The target is ferrous iron transport protein A from Sphingobacterium. The site we are looking at is a patch of strands and the loops beside them, and our binder is a nanobody.

Here is the target: MQNNITLDKLKKGEKAIIHSFKSNELPAKFYELGFTPGTSIEIKHIAPLQGPMCVNIIQQDSLIAIRKKEANLILINKI

And here is the starting nanobody: EVQLVESGGGVVQPGGSLRLSCAASGFTVSDYFMSWVRQAPGKGPEWVSSISPGSGFTLYADSVKGRFTISRDNSKNTLYLQMNSLRPEDTALYYCARDDEDENGRPSWVSSQGTLVTVSS

The two are predicted to dock like this:
């Protein structure tokens, strides 16, 4: 049903709006940091060799590291 | 010319410490996302740690959190990896990498040749 892509598919510099989550098992810390539907984000850096992604929460101008496994649980609309 | 030259590897006992250095030329270290990666004998390469440009936001693989510290010294244009509480499974070729784009704008990275760390009694 959903045609959205997951956060782990974004490239450095790309922006998106968080749409929904595949699972309720995303660590609570991400909800507390503002990883909620409607939040605008930008990929600032991607560590090599399947390392984590550095994501800026645009409205807060705050950087958060997220593992690609975790990012795969987050559905986004690319801007 | 962009170059990364690492040093500081060697043989150390379990529980010991080493500090790796990665001297950069041709670019300013603090302007780039910089990483340490390693490759253990007979295994594929593994990301270890990264430091972001500017603010210096740091990231670590779970296997090294609390034991390794990434840092840089802008006056020497050098990236460091302080490795404490070393274990035999930390034995690997360690090399540093700069986030880069290829000539078509695709993500890539430039790396050093590597320095060997051996943790054994």
């Amino acid at each position: 049903m959903q045609n959205n892509i997951t956060l782990d598919k974004l490239k450095k510099g790309e922006k998106a709006i968080i749409h929904s989550f595949k699972s309720n098992e995303l660590p609570a810390k991400f909800y507390e940091l503002g990883f909620t539907p409607g939040t605008s984000i930008e990929i600032k850096h991607i560590a090599p060799l399947q390392g984590p992604m550095c994501v800026n929460i645009i409205q807060q101008d705050s950087l958060i590291a997220i593992r690609k496994k975790e990012a795969n649980l987050i559905l986004i609309n690319k801007i | 010319e962009v170059q990364l030259v690492e040093s500081g590897g060697g043989v150390v006992q379990p529980g010991g410490s080493l500090r790796l250095s990665c001297a950069a030329s041709g670019f300013t270290v603090s302007d780039y996302f910089m990483s340490w990666v390693r490759q253990a004998p007979g295994k594929g390469p593994e990301w270890v740690s990264s430091i972001s440009p500017g603010s210096g936001f740091t990231l670590y693989a779970d296997s090294v959190k609390g034991r390794f510290t990434i840092s840089r010294d802008n006056s020497k244009n050098t990236l460091y990896l302080q490795m404490n509480s070393l274990r035999p499974e930390d034995t690997a070729l360690y090399y540093c990498a700069r986030d880069d784009e290829d000539e078509n704008g695709r993500p890539s990275w430039v790396s050093s040749q590597g320095t060997l760390v051996t943790v054994s009694s």

Residues are numbered sequentially along each chain, without an antibody scheme. The target's strands offer His45 and a largely nonpolar surface that includes Ala47, Pro52, Cys54, Leu63 and Ala65. Its loops add Pro48 and Leu49, along with the positive charges of Lys11, Lys12 and Arg67.

The nanobody starts with Phe33, Trp47, Phe57 and Leu59 against those strands. Its Val37, Pro45 and Trp109 meet the target's Pro48–Leu49 loop, while its Asp62 and Asp99 form salt bridges with target Arg67 and Lys12, respectively.

Every structure and binding change here is predicted by computer, and none is measured. Each candidate makes mutations in the best design so far and is compared with it.

## Candidate 1

We begin with S50I and L59M. Ser50 grazes target Ala47 and Pro48, while Leu59 rests on target Pro52 and Ala65. The pair is predicted to be deleterious. No reliable pose emerges, so we can only guess that a branched isoleucine crowds the space serine occupies.

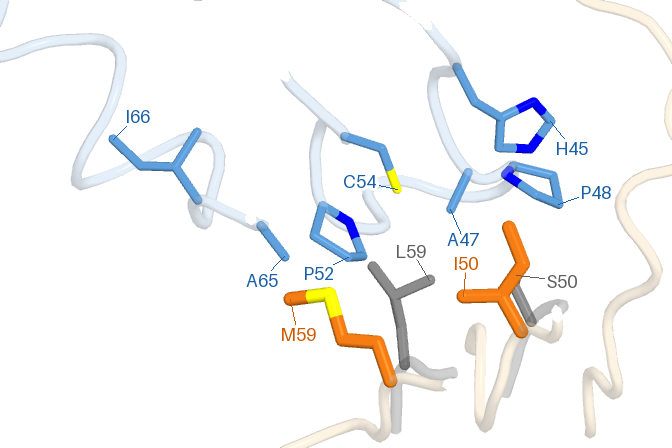
S50I and L59M near target Ala47, Pro48, Pro52 and Ala65, with old side chains gray, new ones orange and target residues blue. Each close-up shows one of several predicted models, with close polar atoms joined by dashes; the description keeps to bonds found in a majority of the models.

## Candidate 2

Next come P53S, G54S, F57R and R106K. Pro53 touches target His45, and Phe57 covers target Cys54 and Leu63 through Ala65; the other two have no lasting contact. These mutations are predicted to be deleterious, and the nanobody's placement is uncertain. Putting a charged arginine on a nonpolar patch is one plausible cost.

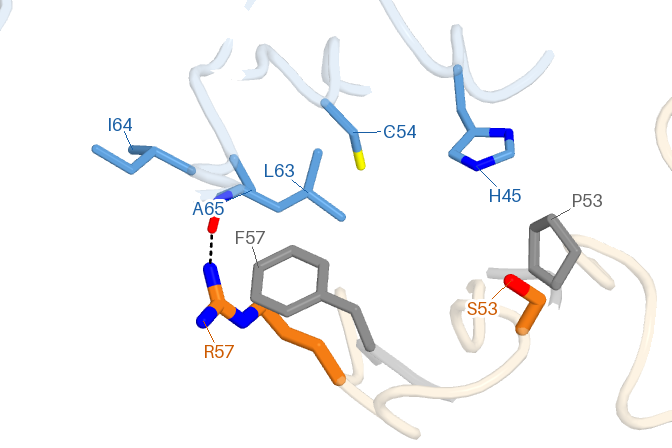
F57R and P53S beside target His45, Cys54, Leu63 and Ala65.

## Candidate 3

What about N104D and R106V, where neither original residue steadily touches the target? The predicted effect is deleterious. The binder's loop becomes more negative, which might seem to suit the target's lysines, but there is no dependable pose and the contacts offer no explanation.

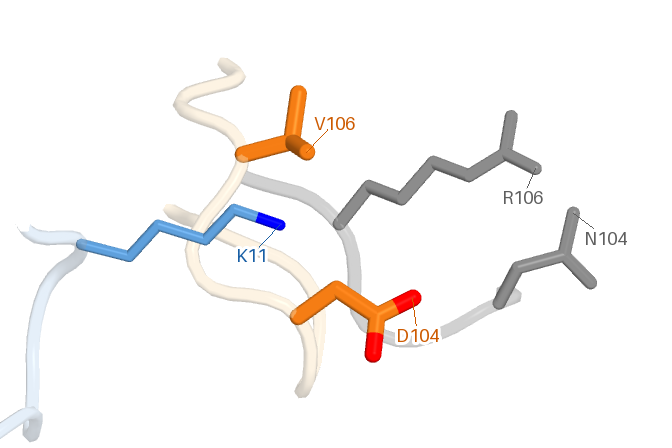
N104D and R106V near target Lys11, with the variant laid onto the earlier design's pose.

## Candidate 4

F33T and W109M replace two aromatic residues. Phe33 lies against target His45, Ala47 and Cys54, and Trp109 against target Pro48. This combination is predicted to be deleterious. Its geometry is unresolved, though losing two broad rings probably leaves less surface to bury against the target.

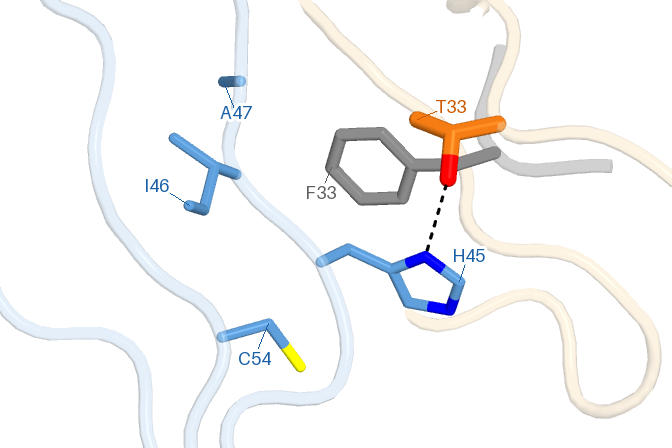
F33T next to target His45, Ala47 and Cys54.

## Candidate 5

Now take F33W, D99A, E101Y and R106N. Phe33 sits on target His45, Ala47 and Cys54, Asp99 pairs with target Lys12, and Glu101 and Arg106 have no regular partner. Together they are predicted to be beneficial, and this becomes the best design so far.

Trp33 now spans target His45, Cys54 and Leu63. Tyr101 leans on target Lys12 and His45, hydrogen bonding to that histidine and the Ile46 backbone. Asn106 hydrogen bonds to target Lys11, and Gly105 makes a backbone-to-backbone hydrogen bond with target Lys12. These gains seem to outweigh the lost salt bridge and some lost packing by Phe57 and Leu59, though we cannot credit any one mutation.

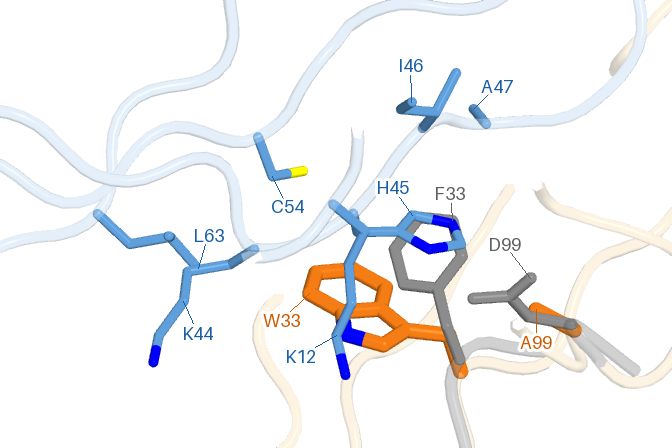
F33W and D99A among target Lys12, His45, Cys54 and Leu63.

## Candidate 6

From that design, we try S35W, F57W and G105Y. Ser35 touches target Pro48, Phe57 touches target Leu63, and Gly105 holds the target's Lys12 backbone. The set is predicted to be strongly deleterious, with no trustworthy pose. All three residues grow, so crowding is a reasonable suspicion.

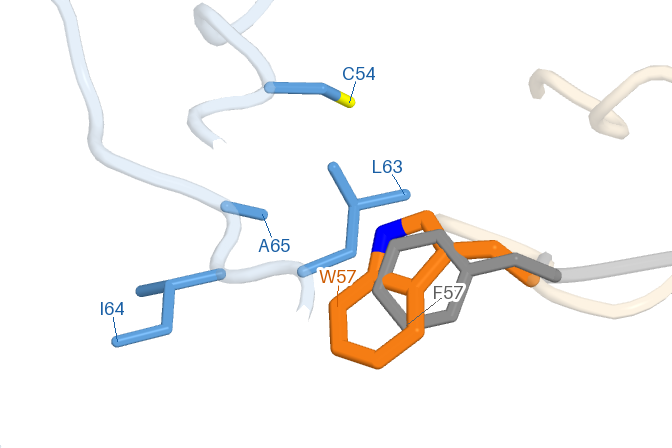
F57W by target Cys54, Leu63 and Ala65, with the variant superimposed on the earlier pose.

## Candidate 7

Here S35M, F57W and G105Y come with W109F. On the target, Ser35 and Trp109 contact Pro48, Phe57 contacts Leu63, and Gly105 bonds to Lys12. The prediction is strongly deleterious.

Met35, Trp57 and Phe109 keep those partners. Tyr105 trades the backbone bond for packing on target Lys11, which loses Asn106 and bonds to the binder's Asn104 instead. Glycine permits backbone shapes that other residues resist, so replacing it may rearrange this loop unfavorably.

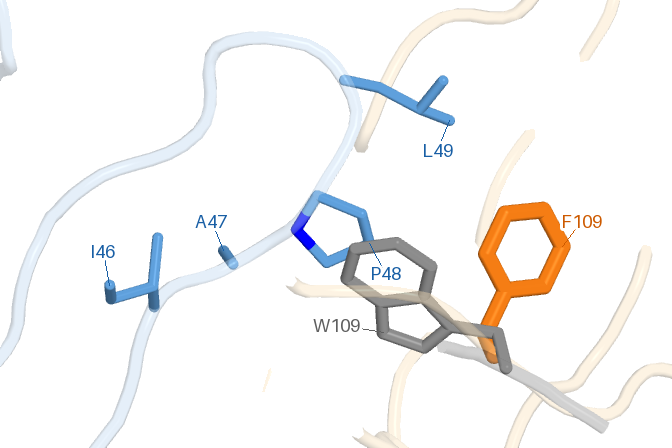
W109F alongside target Ala47, Pro48 and Leu49.

## Candidate 8

Consider F57I and Y101Q. Phe57 meets target Leu63, while Tyr101 engages target Lys12, His45 and Ile46. We get a strongly deleterious prediction and no clear placement. Glutamine can still form hydrogen bonds, but neither replacement has a flat ring, which may cost packing at both positions.

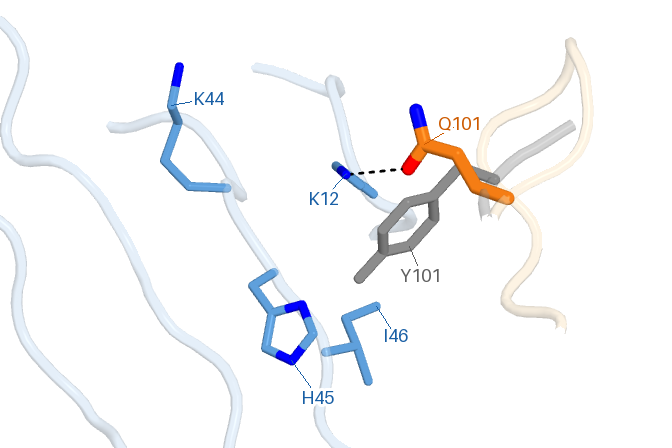
Y101Q facing target Lys12, His45 and Ile46.

## Candidate 9

This candidate combines S35Y, F57W, Y101F and N106S. Ser35 and Phe57 rest on target Pro48 and Leu63; Tyr101 hydrogen bonds to target His45 and Ile46, and Asn106 to target Lys11. It is predicted to be strongly deleterious. Phenylalanine lacks tyrosine's hydrogen-bonding hydroxyl, but without a credible pose that is only one suspect, alongside the added bulk elsewhere.

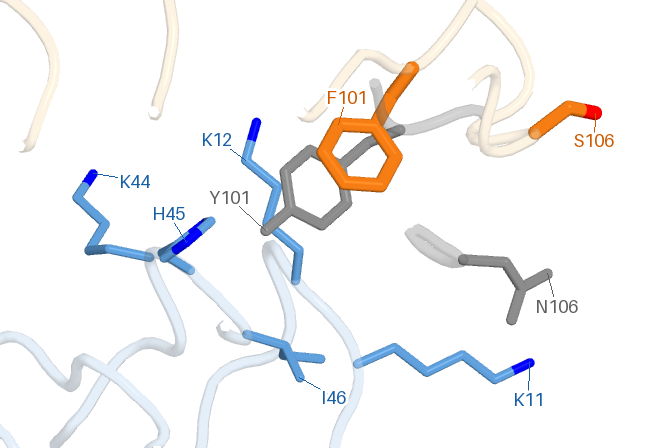
Y101F and N106S near target Lys11, His45 and Ile46, with the variant placed on the earlier pose.

## Candidate 10

D100N, Y101G and G105K all fall in one binder loop. Asp100 has no steady partner, Tyr101 contacts target Lys12, His45 and Ile46, and Gly105 bonds to the same lysine. The predicted effect is strongly deleterious.

Gly101 only brushes target Lys12, and Lys105 and Asn106 lose their hold. Although binder Glu103 and Asn104 pick up contacts with the lysines, these apparently cannot replace the ring and the hydrogen bonds.

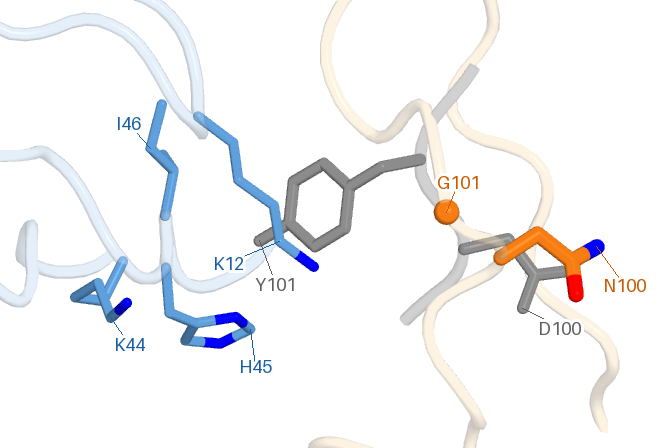
Y101G and D100N with target Lys12, His45 and Ile46.

## Candidate 11

We turn to W33I, F57W and G105D. Trp33 covers target His45, Cys54 and Leu63, Phe57 shares that leucine, and Gly105 bonds to target Lys12. These are predicted to be strongly deleterious. The model settles on no firm arrangement; perhaps isoleucine is too short to span the strands as tryptophan does.

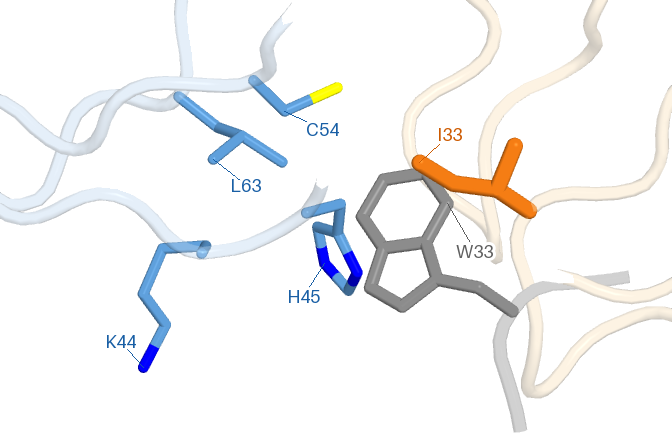
W33I against target His45, Cys54 and Leu63.

## Candidate 12

W33L, Y101N and W109Y change three rings. On the target, Trp33 touches His45, Cys54 and Leu63, Tyr101 touches Lys12, His45 and Ile46, and Trp109 touches Pro48. The trio is predicted to be strongly deleterious.

The nanobody shifts. Tyr109 gains hydrogen bonds to the target's backbone, but Leu33 misses target Leu63, Asn101 only skims target Lys12, and binder Trp47 leaves target Ala47 and Pro48. The smaller residues at 33 and 101 may no longer hold the original orientation.

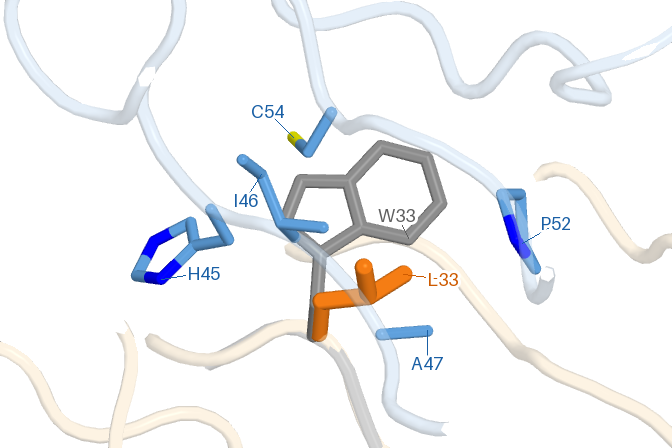
W33L near target His45, Ala47 and Cys54, with the old binder laid onto the new pose.

## Candidate 13

Y101E and G105D put acids at two positions that contact target Lys12, with Tyr101 also bonding to target His45 and Ile46. The pair is predicted to be deleterious. Glu101 does form a salt bridge with that lysine, but the hydrogen bonds from binder positions 101, 105 and 106 disappear. An exposed charge pair seems a poor exchange for that network.

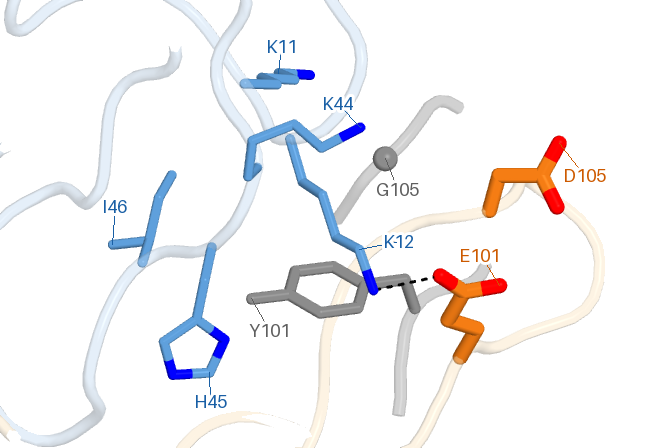
Y101E and G105D beside target Lys11, Lys12 and His45.

## Candidate 14

Next are S50Y, F57Y, Y101N and G105R. Ser50 lightly touches target His45, Ala47 and Pro48, Phe57 meets target Leu63, and Tyr101 and Gly105 hydrogen bond around target His45 and Lys12. The prediction comes out strongly deleterious, with the pose in doubt. Crowding at 50, a missing ring at 101 and positive charge near the target's lysines could each contribute.

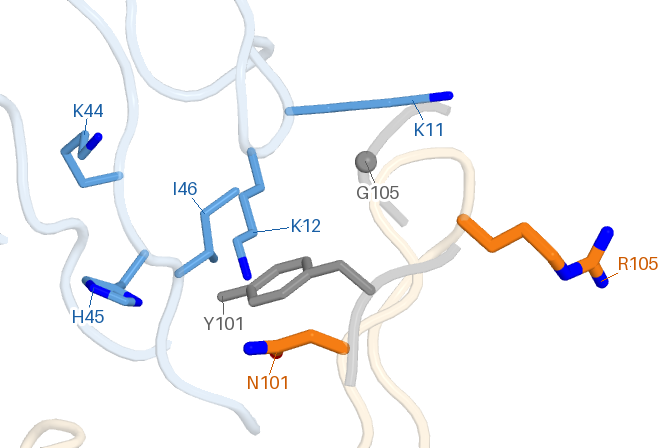
Y101N and G105R near target Lys11, Lys12, His45 and Ile46.

## Candidate 15

Now we have L59V, N104Y and N106S. Leu59 rests on target Cys54, Asn104 grazes target Lys11, and Asn106 hydrogen bonds to that lysine. The mutations are predicted to be beneficial, and we carry all three forward.

Val59 sits on target Pro52 and Ala65, Ser106 keeps the hydrogen bond, and Tyr104 remains peripheral. Binder Trp33 gains a hydrogen bond to the target's Lys44 backbone, while binder Phe57 and Pro107 reach target Ile64 and Ile46. The smaller side chains may let the surfaces settle together more closely.

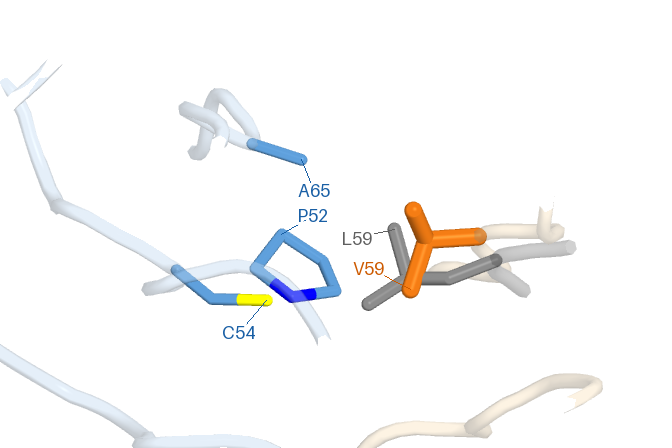
L59V among target Pro52, Cys54 and Ala65.

## Candidate 16

On this background come W33L, Y101N and G105K. Trp33 engages target Lys44, His45, Cys54 and Leu63; Tyr101 bonds to target His45 and Ile46, and Gly105 to target Lys12. They are predicted to be strongly deleterious.

Asn101 makes hydrogen bonds but loses target Ile46, and Lys105 finds no stable partner. As in candidate 12, the nanobody moves and its Trp47 comes off target Ala47 and Pro48, suggesting that the shared W33L and Y101N mutations unsettle the pose.

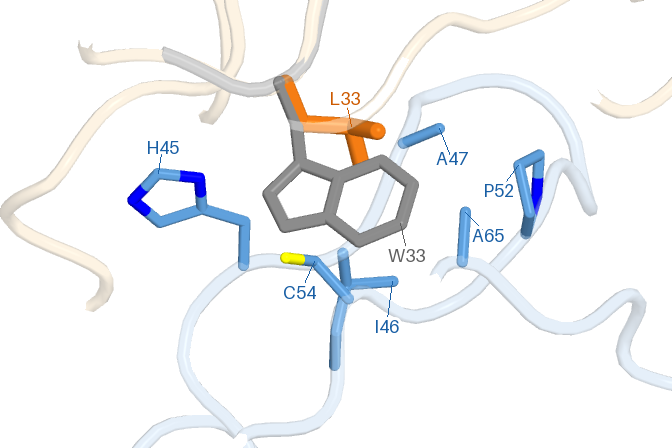
W33L by target His45, Ala47 and Cys54, with the old binder superimposed on the new pose.

## Candidate 17

A99D restores the starting aspartate, and W109F accompanies it. Ala99 hardly reaches target His45, while Trp109 lies across target His45, Ala47 and Pro48. This pair is predicted to be beneficial and gives us a new best design so far.

Instead of its original salt bridge, Asp99 makes a hydrogen bond to target His45 and also contacts target Pro48. Phe109 fits against target Pro48 and Leu49. The backbone bonds made by Trp33 and Gly105 are lost, but the smaller ring may leave room for Asp99 and Tyr101 to close around the histidine.

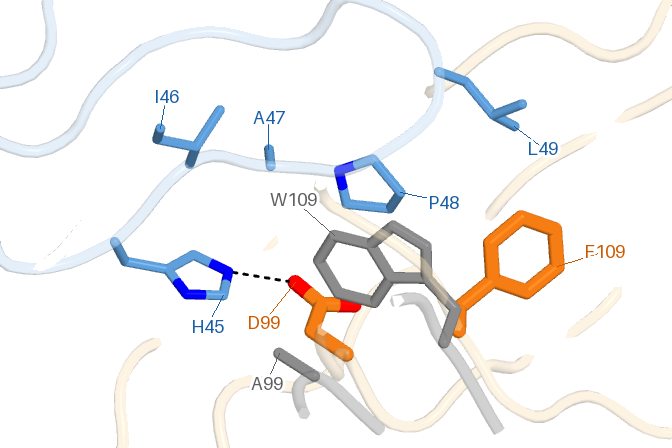
W109F and A99D with target His45, Pro48 and Leu49.

## Candidate 18

D99Y and F109M revisit those positions, where Asp99 holds target His45 and Pro48, and Phe109 covers target Pro48 and Leu49. The predicted result is strongly deleterious. Tyr99 keeps only the proline, Met109 makes no lasting contact, and Tyr101 loses its hydrogen bonds. A bulky residue at 99 may push that neighboring tyrosine out of place.

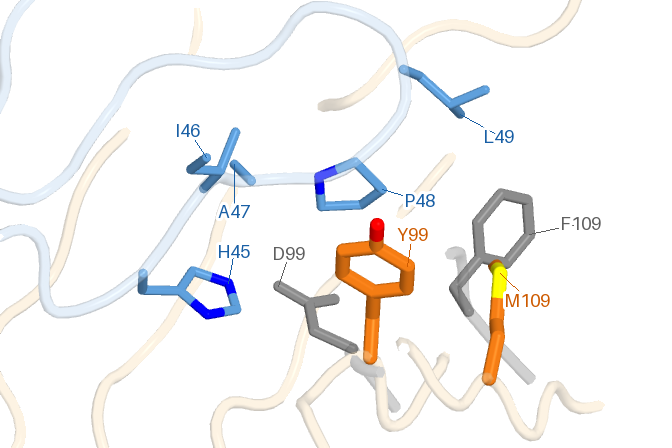
D99Y and F109M beside target His45, Ile46, Pro48 and Leu49.

## Candidate 19

Take S50L, F57W and Y101Q. Ser50 brushes target Ala47, Phe57 lies along target Leu63 through Ala65, and Tyr101 hydrogen bonds to target His45 and Ile46. The combination is predicted to be deleterious.

Leu50 and Trp57 both reach target Cys54, and Gln101 keeps the Ile46 bond but loses the one to His45. Binder Trp33, Val59 and Pro107 each give up packing, so added bulk in one place may loosen the fit elsewhere.

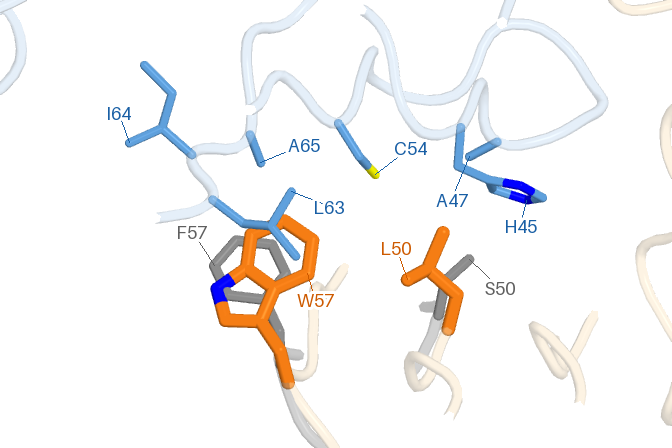
F57W and S50L near target Ala47, Cys54, Leu63 and Ala65.

## What the target wants

The best design overall is candidate 17, with predicted binding far better than the start. It carries F33W, L59V, E101Y, N104Y, R106S and W109F.

Here is its sequence: EVQLVESGGGVVQPGGSLRLSCAASGFTVSDYWMSWVRQAPGKGPEWVSSISPGSGFTVYADSVKGRFTISRDNSKNTLYLQMNSLRPEDTALYYCARDDYDEYGSPSFVSSQGTLVTVSS

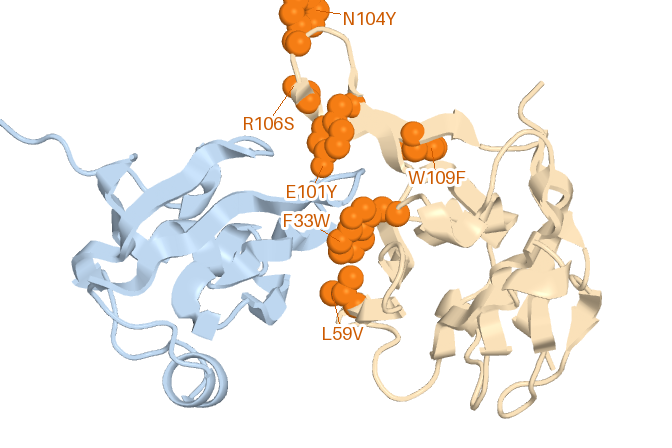
The whole final complex, with the target pale blue, the binder pale orange and side chains that differ from the start as orange spheres.

This interface is modelled with confidence, but because mutations always come in groups, our lessons about single positions are inferences.

The predictions favor surrounding target His45 with rings and hydrogen bonds. On the binder, that means a tryptophan at 33 that extends to target Cys54 and Leu63, an aspartate at 99, and a tyrosine at 101 that also reaches the target's Ile46 backbone.

Around that center, they favor closely fitted nonpolar side chains. Binder Phe57 and Val59 cover target Leu63 through Ala65 and Pro52, and binder Pro107 meets target Ile46. Binder Val37, Pro45, Trp47 and Phe109 enclose the target's Pro48–Leu49 loop, while binder Asp62 supplies a salt bridge to target Arg67.

The predictions disfavor combinations that remove the ring at binder position 33 or 109, replace Tyr101, Phe57 or Gly105, or enlarge Ser35 or Ser50. Nor do they reward simply adding acids near the target's lysines. What they favor is aromatic packing with well-placed hydrogen bonds, and small residues nearby that leave room for both.